# Substitutions in a helical minibinder against an AIG1-type G domain

## The starting design

The target is an AIG1-type G domain-containing protein from Ovalentaria, and the sequence used may be one domain of it. The binder has 64 residues and forms two helices. All structures and verdicts on binding are predictions from modelled interfaces, not measurements.

Target sequence: MIVLRPSRGWIYFLSIHSRSLKGVSETPLKPADCQHIIKKAAKMSSAMHSGGGHNAFNIILLGNSGTGKSASGNTLLNAGTHQSRPAQHFFSYPSSTPVTTKCEEITVKMFERLVRVVDTPDFFYEDQPVDEEEIKACKQYCKSRQHVILLVIQLGRFTDGEAGILEKLENKFGRISDRTIILFTHGENLHCDVKQFIGERIHLKHIVEACGGRYHVFKNTSKNSRQVKELIETFEYMFPGFRTKESFPLFCCG

Starting binder sequence: MSSEEKMEKLEELLQIMNNFFEHFDEIHEELEAQGNEEGLRELEKIFREQSEIFAEELMEILNQ

Computed backbone of the complex, before any changes:
């Protein structure tokens, strides 16, 4: 018989806030009651979310651990209007050790359309086996004709492990380069022109060229949403009618 | 706000909270295994900041 235990997070939350919550409502806040409600809601939520829902434009974040992938996702989310209260965010933890094991999606509204931001695990972390089921889950978001991929690379930290990242991804996902923008993070650490940084690194230059020369720089410490607006303008270039919800197949066979 | 609307908002909030707590548990377990004390302090800070937001939203729903 398996005994269900309260999560550490729930215990911490209740230990911090039990006093302020106790006298406000007749609604019970006991762990068992919360767990029952959560199980019921999770059952309904799982049935509604299959990855790649129609009418949403998918932005899929790919990249190695420690590149600022989740933080970049949060920069995108903060530029939109959240569809739930409180605003949901990805765990953005400043460690090169992978802590995310599953794809996670959060939807905001931008330019009169729903934008689904998808954070992903580091699929090729060190000697760990590739999680084929999670790659399969991530690929569902790429089946929408309305998607873009942001391949996240940290400025100033381009190593041998990142030199082959596009090839590793394409071996599992198929050709993605035509829908990919290179997203550089930690732009505040760059002391030279980004084009010069790219040009001095042959393997990085090849990755950017394979993606049509498309790149953008985020300063994830900045709260200025202009950087997101500039990235979205690149989407309009790639997908005419993005703001009008028109669908333009990028890989239509002629 | 009707009792049905209040319950629907509560269910939505509790699901959001549970997803966050599941991720917190995973990250906490990994950082403990690594002995990463600075990482644990950063995770605790993130948790406290988010948990205050959850508590405020919960209070708002329960008061209406």
């Amino acid at each position: 018989m398996i005994v269900l235990r309260p999560s550490r997070g729930w215990i911490y939350f209740l230990s911090i806030h039990s006093r302020s919550l106790k006298g406000v409502s007749e609604t019970p806040l006991k762990p068992a009651d919360c767990q029952h409600i959560i199980k019921k809601a999770a059952k309904m939520s799982s049935a509604m979310h299959s990855g790649g829902g129609h009418n949403a434009f998918n932005i899929i974040l790919l990249g190695n651990s420690g590149t600022g992938k989740s933080a970049s996702g949060n920069t995108l989310l903060n530029a939109g209007t959240h569809q739930s209260r409180p605003a949901q965010h990805f765990f953005s933890y400043p460690s090169s050790t992978p802590v995310t094991t599953k794809c996670e999606e959060i939807t905001v509204k931008m330019f009169e359309r729903l934008v689904r931001v998808v954070d992903t695990p580091d699929f090729f972390y060190e000697d760990q086996p590739v999680d084929e089921e999670e790659i399969k889950a991530c690929k569902q978001y790429c089946k929408s004709r309305q998607h873009v991929i942001l391949l996240v690379i940290q400025l100033g930290r381009f190593t041998d492990g990142e030199a082959g990242i596009l090839e590793k991804l394409e071996n599992k996902f198929g050709r993605i380069s035509d829908r990919t923008i290179i997203l550089f993070t930690h732009g505040e650490n760059l002391h030279c022109d980004v084009k010069q940084f790219i040009g001095e690194r042959i393997h990085l230059k090849h990755i950017v060229e394979a993606c049509g020369g498309r790149y953008h720089v985020f300063k994830n410490t900045s709260k200025n949403s202009r950087q997101v607006k500039e990235l979205i303008e690149t989407f309009e270039y790639m997908f005419p009618g993005f703001r009008t919800k028109e669908s333009f197949p990028l890989f239509c066979c002629g | 706000m009707s009792s049905e609307e209040k319950m629907e908002k509560l269910e939505e909030l509790l699901q959001i909270m549970n997803n966050f707590f599941e991720h917190f548990d995973e990250i906490h377990e990994e950082l403990e295994a690594q002995g990463n004390e600075e990482g644990l302090r950063e995770l605790e800070k993130i948790f406290r900041e988010q948990s205050e937001i959850f508590a405020e939203e919960l209070m708002e729903i329960l008061n209406q």

Both helices meet the target helix that carries G9, W10 and F13. Binder L14, M17 and F21 pack against it from helix 1, and F47, F54 and L58 from helix 2. Binder N18 hydrogen-bonds to target W10, and binder D25 to the backbone of target R8 and G9. Elsewhere, the binder lies against a target loop that includes R85, P86 and F91.

Each design is compared with the parent sequence, meaning the best one so far. Substitutions always refer to the binder.

## The middle of helix 1 and the later turns of helix 2

Q15→I + I27→T, both in helix 1, comes out ahead in the prediction. Q15 lay against target A41 and A42, hydrogen-bonding to the A42 backbone. In a shifted pose, I15 sits among target M44, M48, H54 and L114, a largely nonpolar patch that plausibly suits isoleucine. T27 keeps target F91 but loses V99, and binder E8 and E12 gain salt bridges to target K245 and K109. Neither substitution can be credited alone, and both enter the parent sequence.

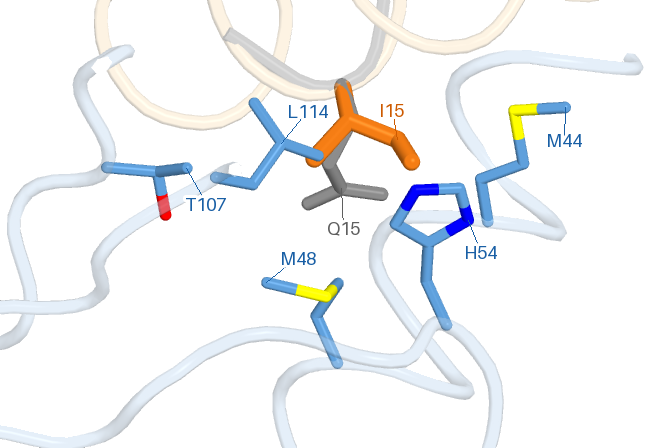
Q15→I near target M44, M48, H54 and L114, with the old binder laid onto the new pose; in close-ups the old side chain is gray, the new one orange and target residues blue. Only one of the repeated predictions is pictured each time, with dashes for its possible hydrogen bonds; the text goes by what most predictions agree on, which may be fewer bonds.

E11→M + F20→Q is a far poorer predicted binder and is discarded. In the parent sequence, these helix 1 residues rest on target M44 and Q88, respectively. The variant cannot be placed reliably, so its contacts are unknown. Exchanging a ring for a flexible amide may remove useful packing, although the two changes are not separated.

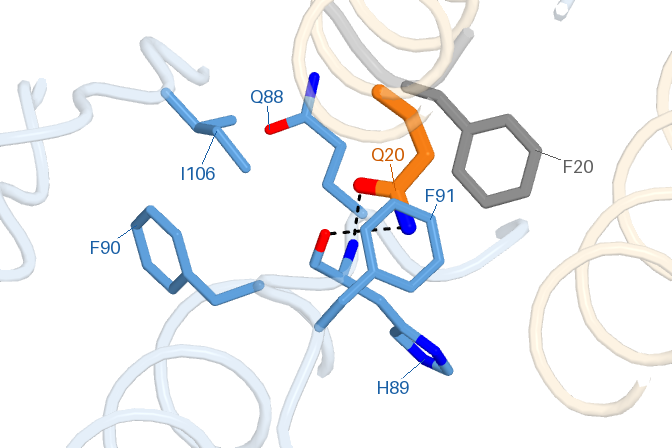
F20→Q beside target Q88, H89, F90 and F91.

F54→Y, in helix 2, leaves the prediction essentially unchanged and is not kept. The phenylalanine packs against target F13, whereas the tyrosine only grazes it. Binder H23 gains a hydrogen bond to the target H89 backbone, while binder E30 approaches the like-charged target E104. The added hydroxyl offers no evident net benefit.

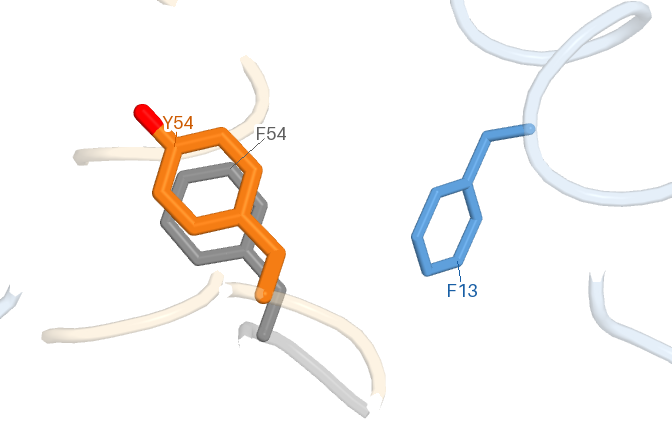
F54→Y next to target F13.

N18→D + N19→Y underperforms badly in silico, and the parent sequence stands. In helix 1, N18 hydrogen-bonds to target W10 and S45, and N19 to the backbone of target E105 and T107. No dependable pose emerges for the variant. Aspartate adds a charge and cannot donate a hydrogen bond, while tyrosine is much bulkier than asparagine, so either could disrupt this polar region.

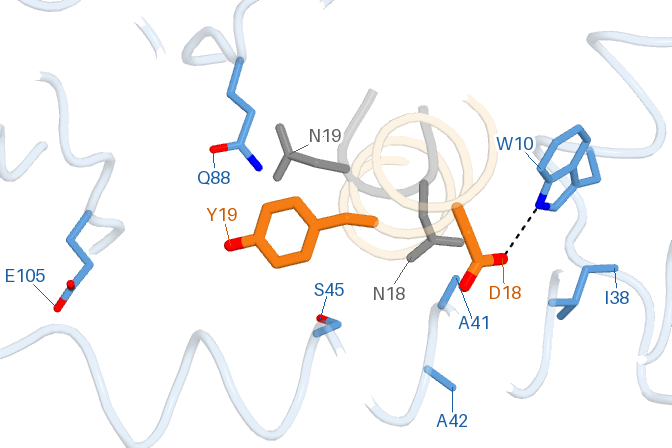
N18→D and N19→Y among target W10, A41, S45 and E105.

M17→L + D25→F, again in helix 1, comes out behind in the prediction and is dropped. L17 retains methionine's packing on target W10 and F13. F25 touches target L4 and G9 but cannot make the aspartate's hydrogen bonds to target S7 and the backbone of R8 and G9. The pose shifts, and the salt bridges of binder E8 and E12 disappear. Losing the polar anchor at position 25 is a likely, though unisolated, cause.

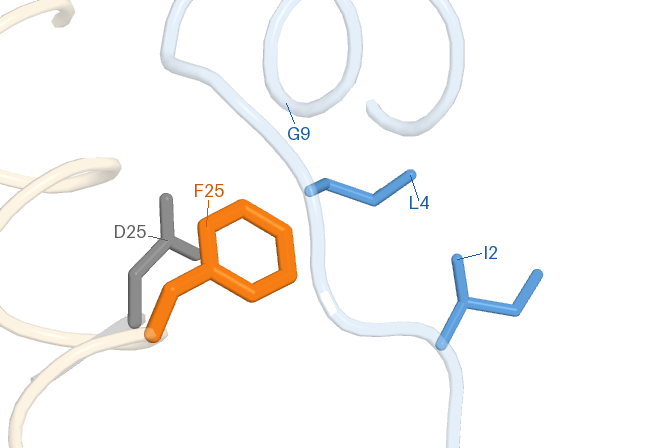
D25→F near target I2, L4 and G9, with the old binder laid onto the new pose.

E11→Q + M59→G scores about level with the parent sequence in silico and is not adopted. Q11 stays against target M44, as the glutamate did. Late in helix 2, glycine gives up methionine's packing on target L21 and V24, which suggests that these contacts contribute little.

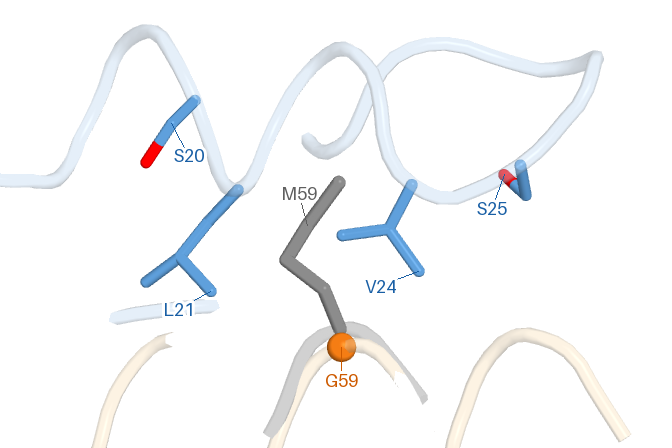
M59→G beside target S20, L21, V24 and S25.

F21→R + Q50→M produces a large predicted loss and is set aside. F21, in helix 1, covers target G9, W10 and F13, while Q50, in helix 2, touches target A87. The variant has no trustworthy pose. Placing a charged arginine against that aromatic surface is the more obvious liability, but Q50→M is not tested alone.

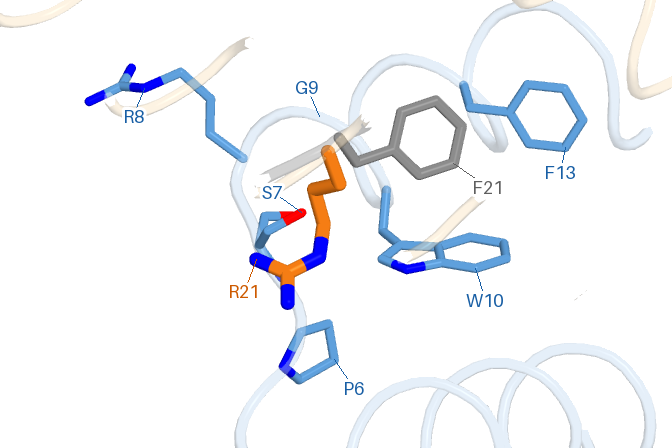
F21→R near target G9, W10 and F13, with the variant laid onto the earlier design's pose.

## The length of helix 1 and the polar rim

M7→E is a better predicted binder and becomes the parent sequence. Near the start of helix 1, methionine has no persistent target contact, whereas glutamate forms a salt bridge with target K40. Binder L10 also comes to rest on K40, and binder N18 gains a hydrogen bond to the target A41 backbone. The gain belongs to this single substitution and probably reflects the new charge pair.

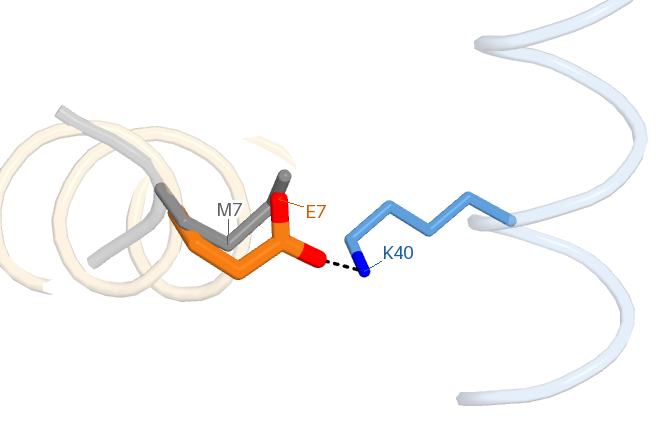
M7→E facing target K40.

F20→I + L31→M falls far behind in the prediction and is not retained. Before substitution, these helix 1 residues pack on target Q88 and F91, respectively; afterwards, the binder's placement is too uncertain to interpret. This is another unfavorable design lacking F20, here despite a hydrophobic replacement. The ring's shape may matter, though L31→M could also contribute.

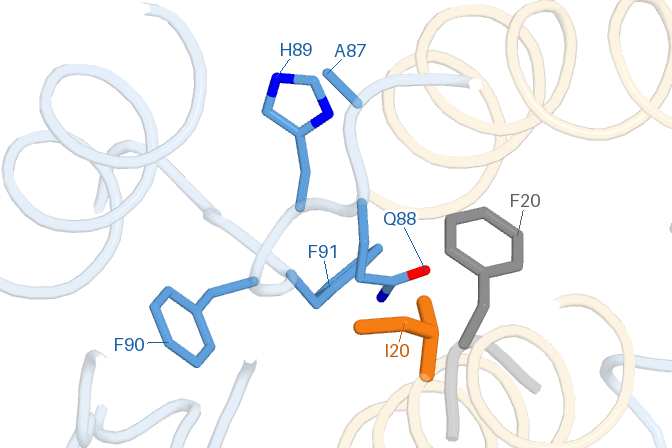
F20→I beside target Q88, H89, F90 and F91.

N19→S + E22→R + E26→R outperforms the parent sequence in silico, and all three helix 1 substitutions carry forward. Neither glutamate had a lasting target contact. R22 now forms a salt bridge with target E105, while R26 pairs with target E104, packs on K102 and hydrogen-bonds to the C103 backbone. The smaller S19 keeps the hydrogen bond to the target T107 backbone but loses the one to E105. Charge complementarity with this acidic strand is a reasonable explanation for the combined gain.

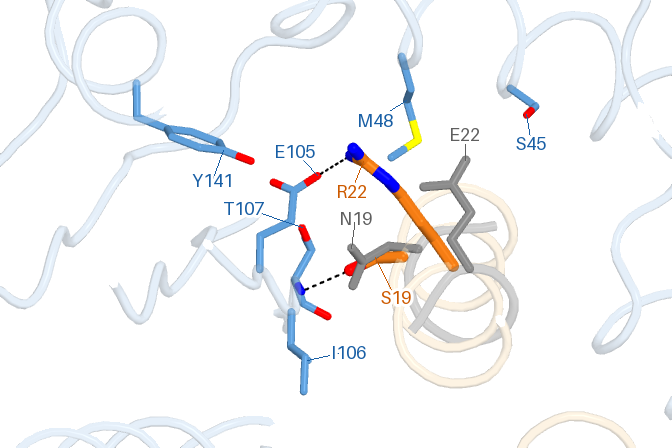
N19→S and E22→R along target E105, I106 and T107.

N36→D + A55→N yields a predicted gain and forms the next parent sequence. In the loop between the helices, D36 loses asparagine's hydrogen bond to target S95 and only brushes Y93. In helix 2, N55 preserves alanine's packing on target F13 and H17 and adds a hydrogen bond to H17. That bond is the more apparent benefit, although the two effects are not separated.

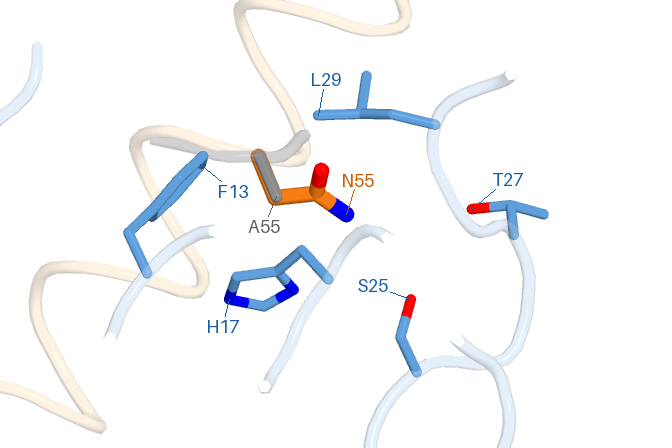
A55→N near target F13, H17, T27 and L29.

E12→R + L13→Y + E52→D is expected to hurt binding severely and is rejected. In helix 1, R12 loses the glutamate's salt bridge to target K109 and finds no stable partner, as might be expected of a positive side chain near lysine. Position 13 moves from target H82 to Q83, while position 52 in helix 2 remains marginal to target H17. Binder I15 and I16 also lose target L114, so the disturbance extends beyond the charge reversal.

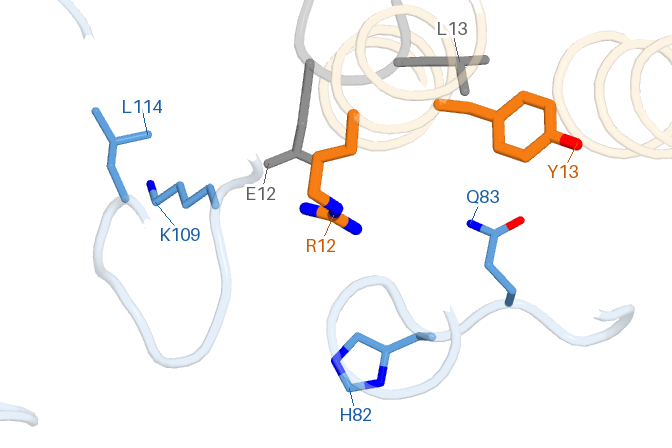
E12→R and L13→Y near target H82, Q83, K109 and L114.

N18→D + H23→R + N55→F is a poorer predicted binder and leaves the parent sequence in place. D18 still hydrogen-bonds to target W10 but not to the A41 backbone, whose carbonyl needs a donor. F55 adds packing on target L29 at the cost of the hydrogen bond to H17. R23, in helix 1, keeps histidine's bond to the target H89 backbone, adds one to Q88 and forms a salt bridge with E104. The losses at positions 18 and 55 may outweigh these additions.

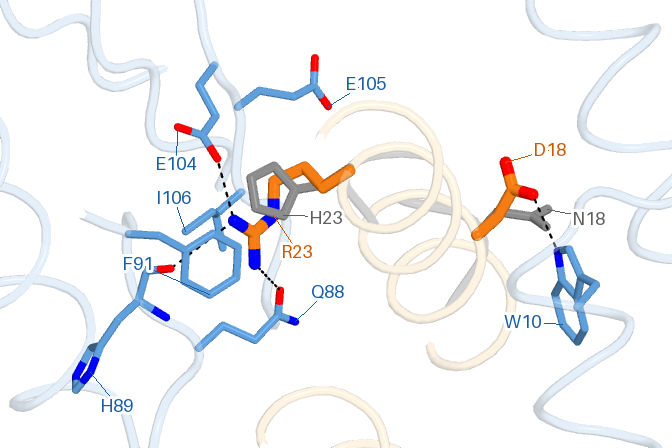
H23→R and N18→D among target W10, Q88, H89 and E104.

## The aromatic face and its neighbors

F47→L comes out behind in the prediction and is not kept. From helix 2, the phenylalanine spans target G9, Y12, F13 and I16, but leucine reaches only Y12. Binder S51 and F54 also lose their packing on target F13. This isolated change suggests that the site needs the breadth of the ring, and that hydrophobicity alone is insufficient.

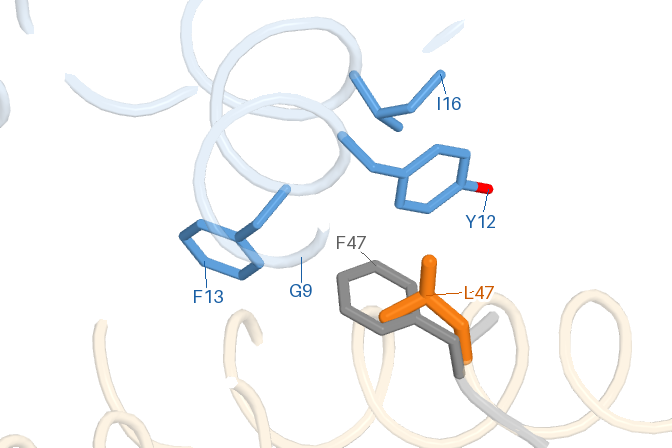
F47→L against target G9, Y12, F13 and I16.

I53→V makes no appreciable predicted difference, so isoleucine stays. Both side chains pack from helix 2 against target H82 and S84, and valine also touches Q83. This loop appears to accept either branched residue.

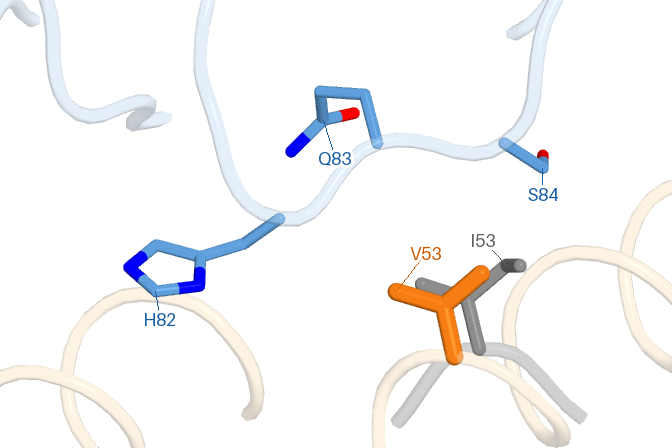
I53→V beside target H82, Q83 and S84.

F20→L + R26→M + F54→Y underperforms in silico and is discarded. F20 packs on target H89 in the parent sequence, whereas L20 makes only glancing contact with H89 and I106. M26 lies against target K102 and E104 but lacks arginine's hydrogen bond to the C103 backbone. Y54 trades target F13 for a hydrogen bond to Q83. Because F54→Y alone was neutral in an earlier parent sequence, positions 20 and 26 are the likelier causes.

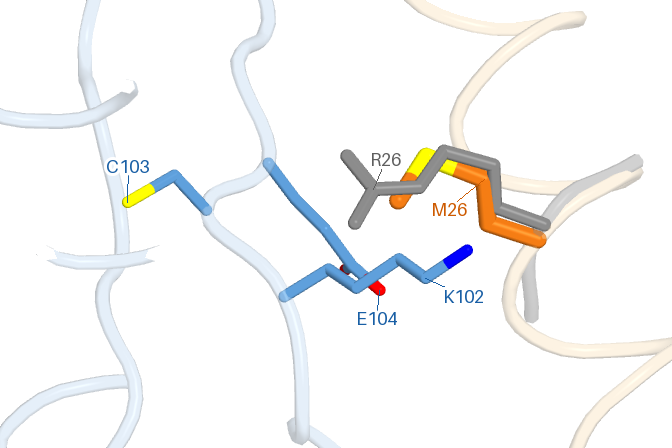
R26→M next to target K102, C103 and E104.

F24→E + D25→W, near the end of helix 1, brings a large predicted loss and is dropped. E24 replaces ring packing on target R8 and G9 with a salt bridge to R8. W25 packs on target R8 but forfeits the hydrogen bonds to S7 and the backbone of R8 and G9. As with D25→F, an aromatic residue here accompanies a loss, consistent with a need for a small hydrogen-bond acceptor. Removing the ring at position 24 may add to the cost.

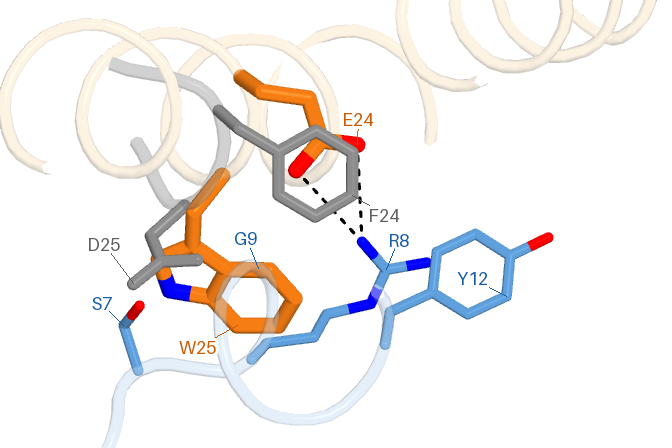
F24→E and D25→W near target S7, R8, G9 and Y12.

H23→R + F24→Y + M59→Q is expected to help binding and is carried forward. R23 keeps the hydrogen bond to the target H89 backbone, exchanges the one to E104 for one to Q88, and packs on F91, E104 and I106. Y24 preserves ring packing on target R8 and G9. Q59 leaves methionine's contact with target L29 and hydrogen-bonds to the T27 backbone, while binder S19 gains side-chain bonds to target E105 and T107. The added polar contacts plausibly explain the gain. H23→R also appeared in an unfavorable combination, so its own contribution is unresolved.

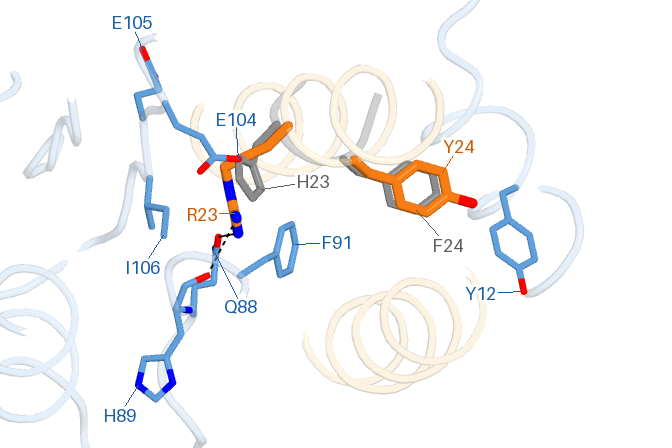
H23→R and F24→Y among target Y12, Q88, H89, F91 and E104.

## The resulting interface

This last design is the best overall, with a confidently modelled interface and far better predicted binding than the start. It carries M7→E, Q15→I, N19→S, E22→R, H23→R, F24→Y, E26→R, I27→T, N36→D, A55→N and M59→Q.

Final binder sequence: MSSEEKEEKLEELLIIMNSFFRRYDRTHEELEAQGDEEGLRELEKIFREQSEIFNEELQEILNQ

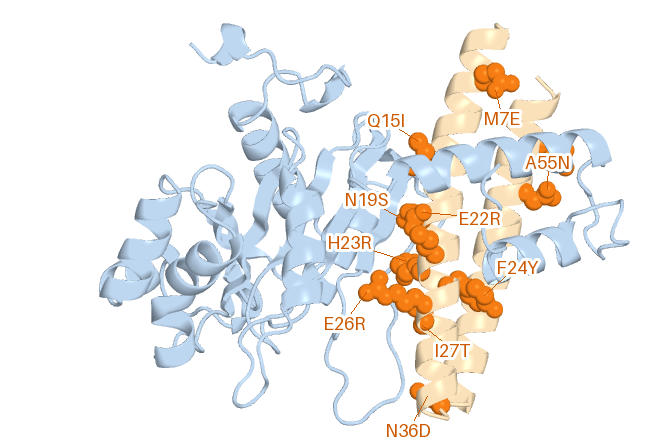
The whole final complex, with the target pale blue, the binder pale orange and side chains that differ from the start shown as orange spheres.

## What the target wants from a binder

The predictions favor aromatic cover over target G9, W10, Y12 and F13, supplied by binder F21 and F47 and flanked by L14, M17 and L58. They also favor rings at binder positions 20 and 24, and a nonpolar residue at position 15 against target M44 and L114.

Around this core, the preferred designs match the target's charges. Glutamates at binder positions 7 and 12 face target K40 and K109, and arginines at 22, 23 and 26 line the strand bearing target E104 and E105. Hydrogen bonds come from binder N18 at target W10 and A41, D25 at target S7 to G9, and S19 at target T107. Binder N55 and Q59 add bonds around target H17 and T27.

The predictions argue against leucine at binder position 47, a charge at 18 or 21, a positive residue at 12, large rings at 19 or 25, and loss of the ring at 20 or 24. Only M7→E and F47→L show a clear predicted effect on their own; the other preferences are inferred from combined substitutions and modelled contacts.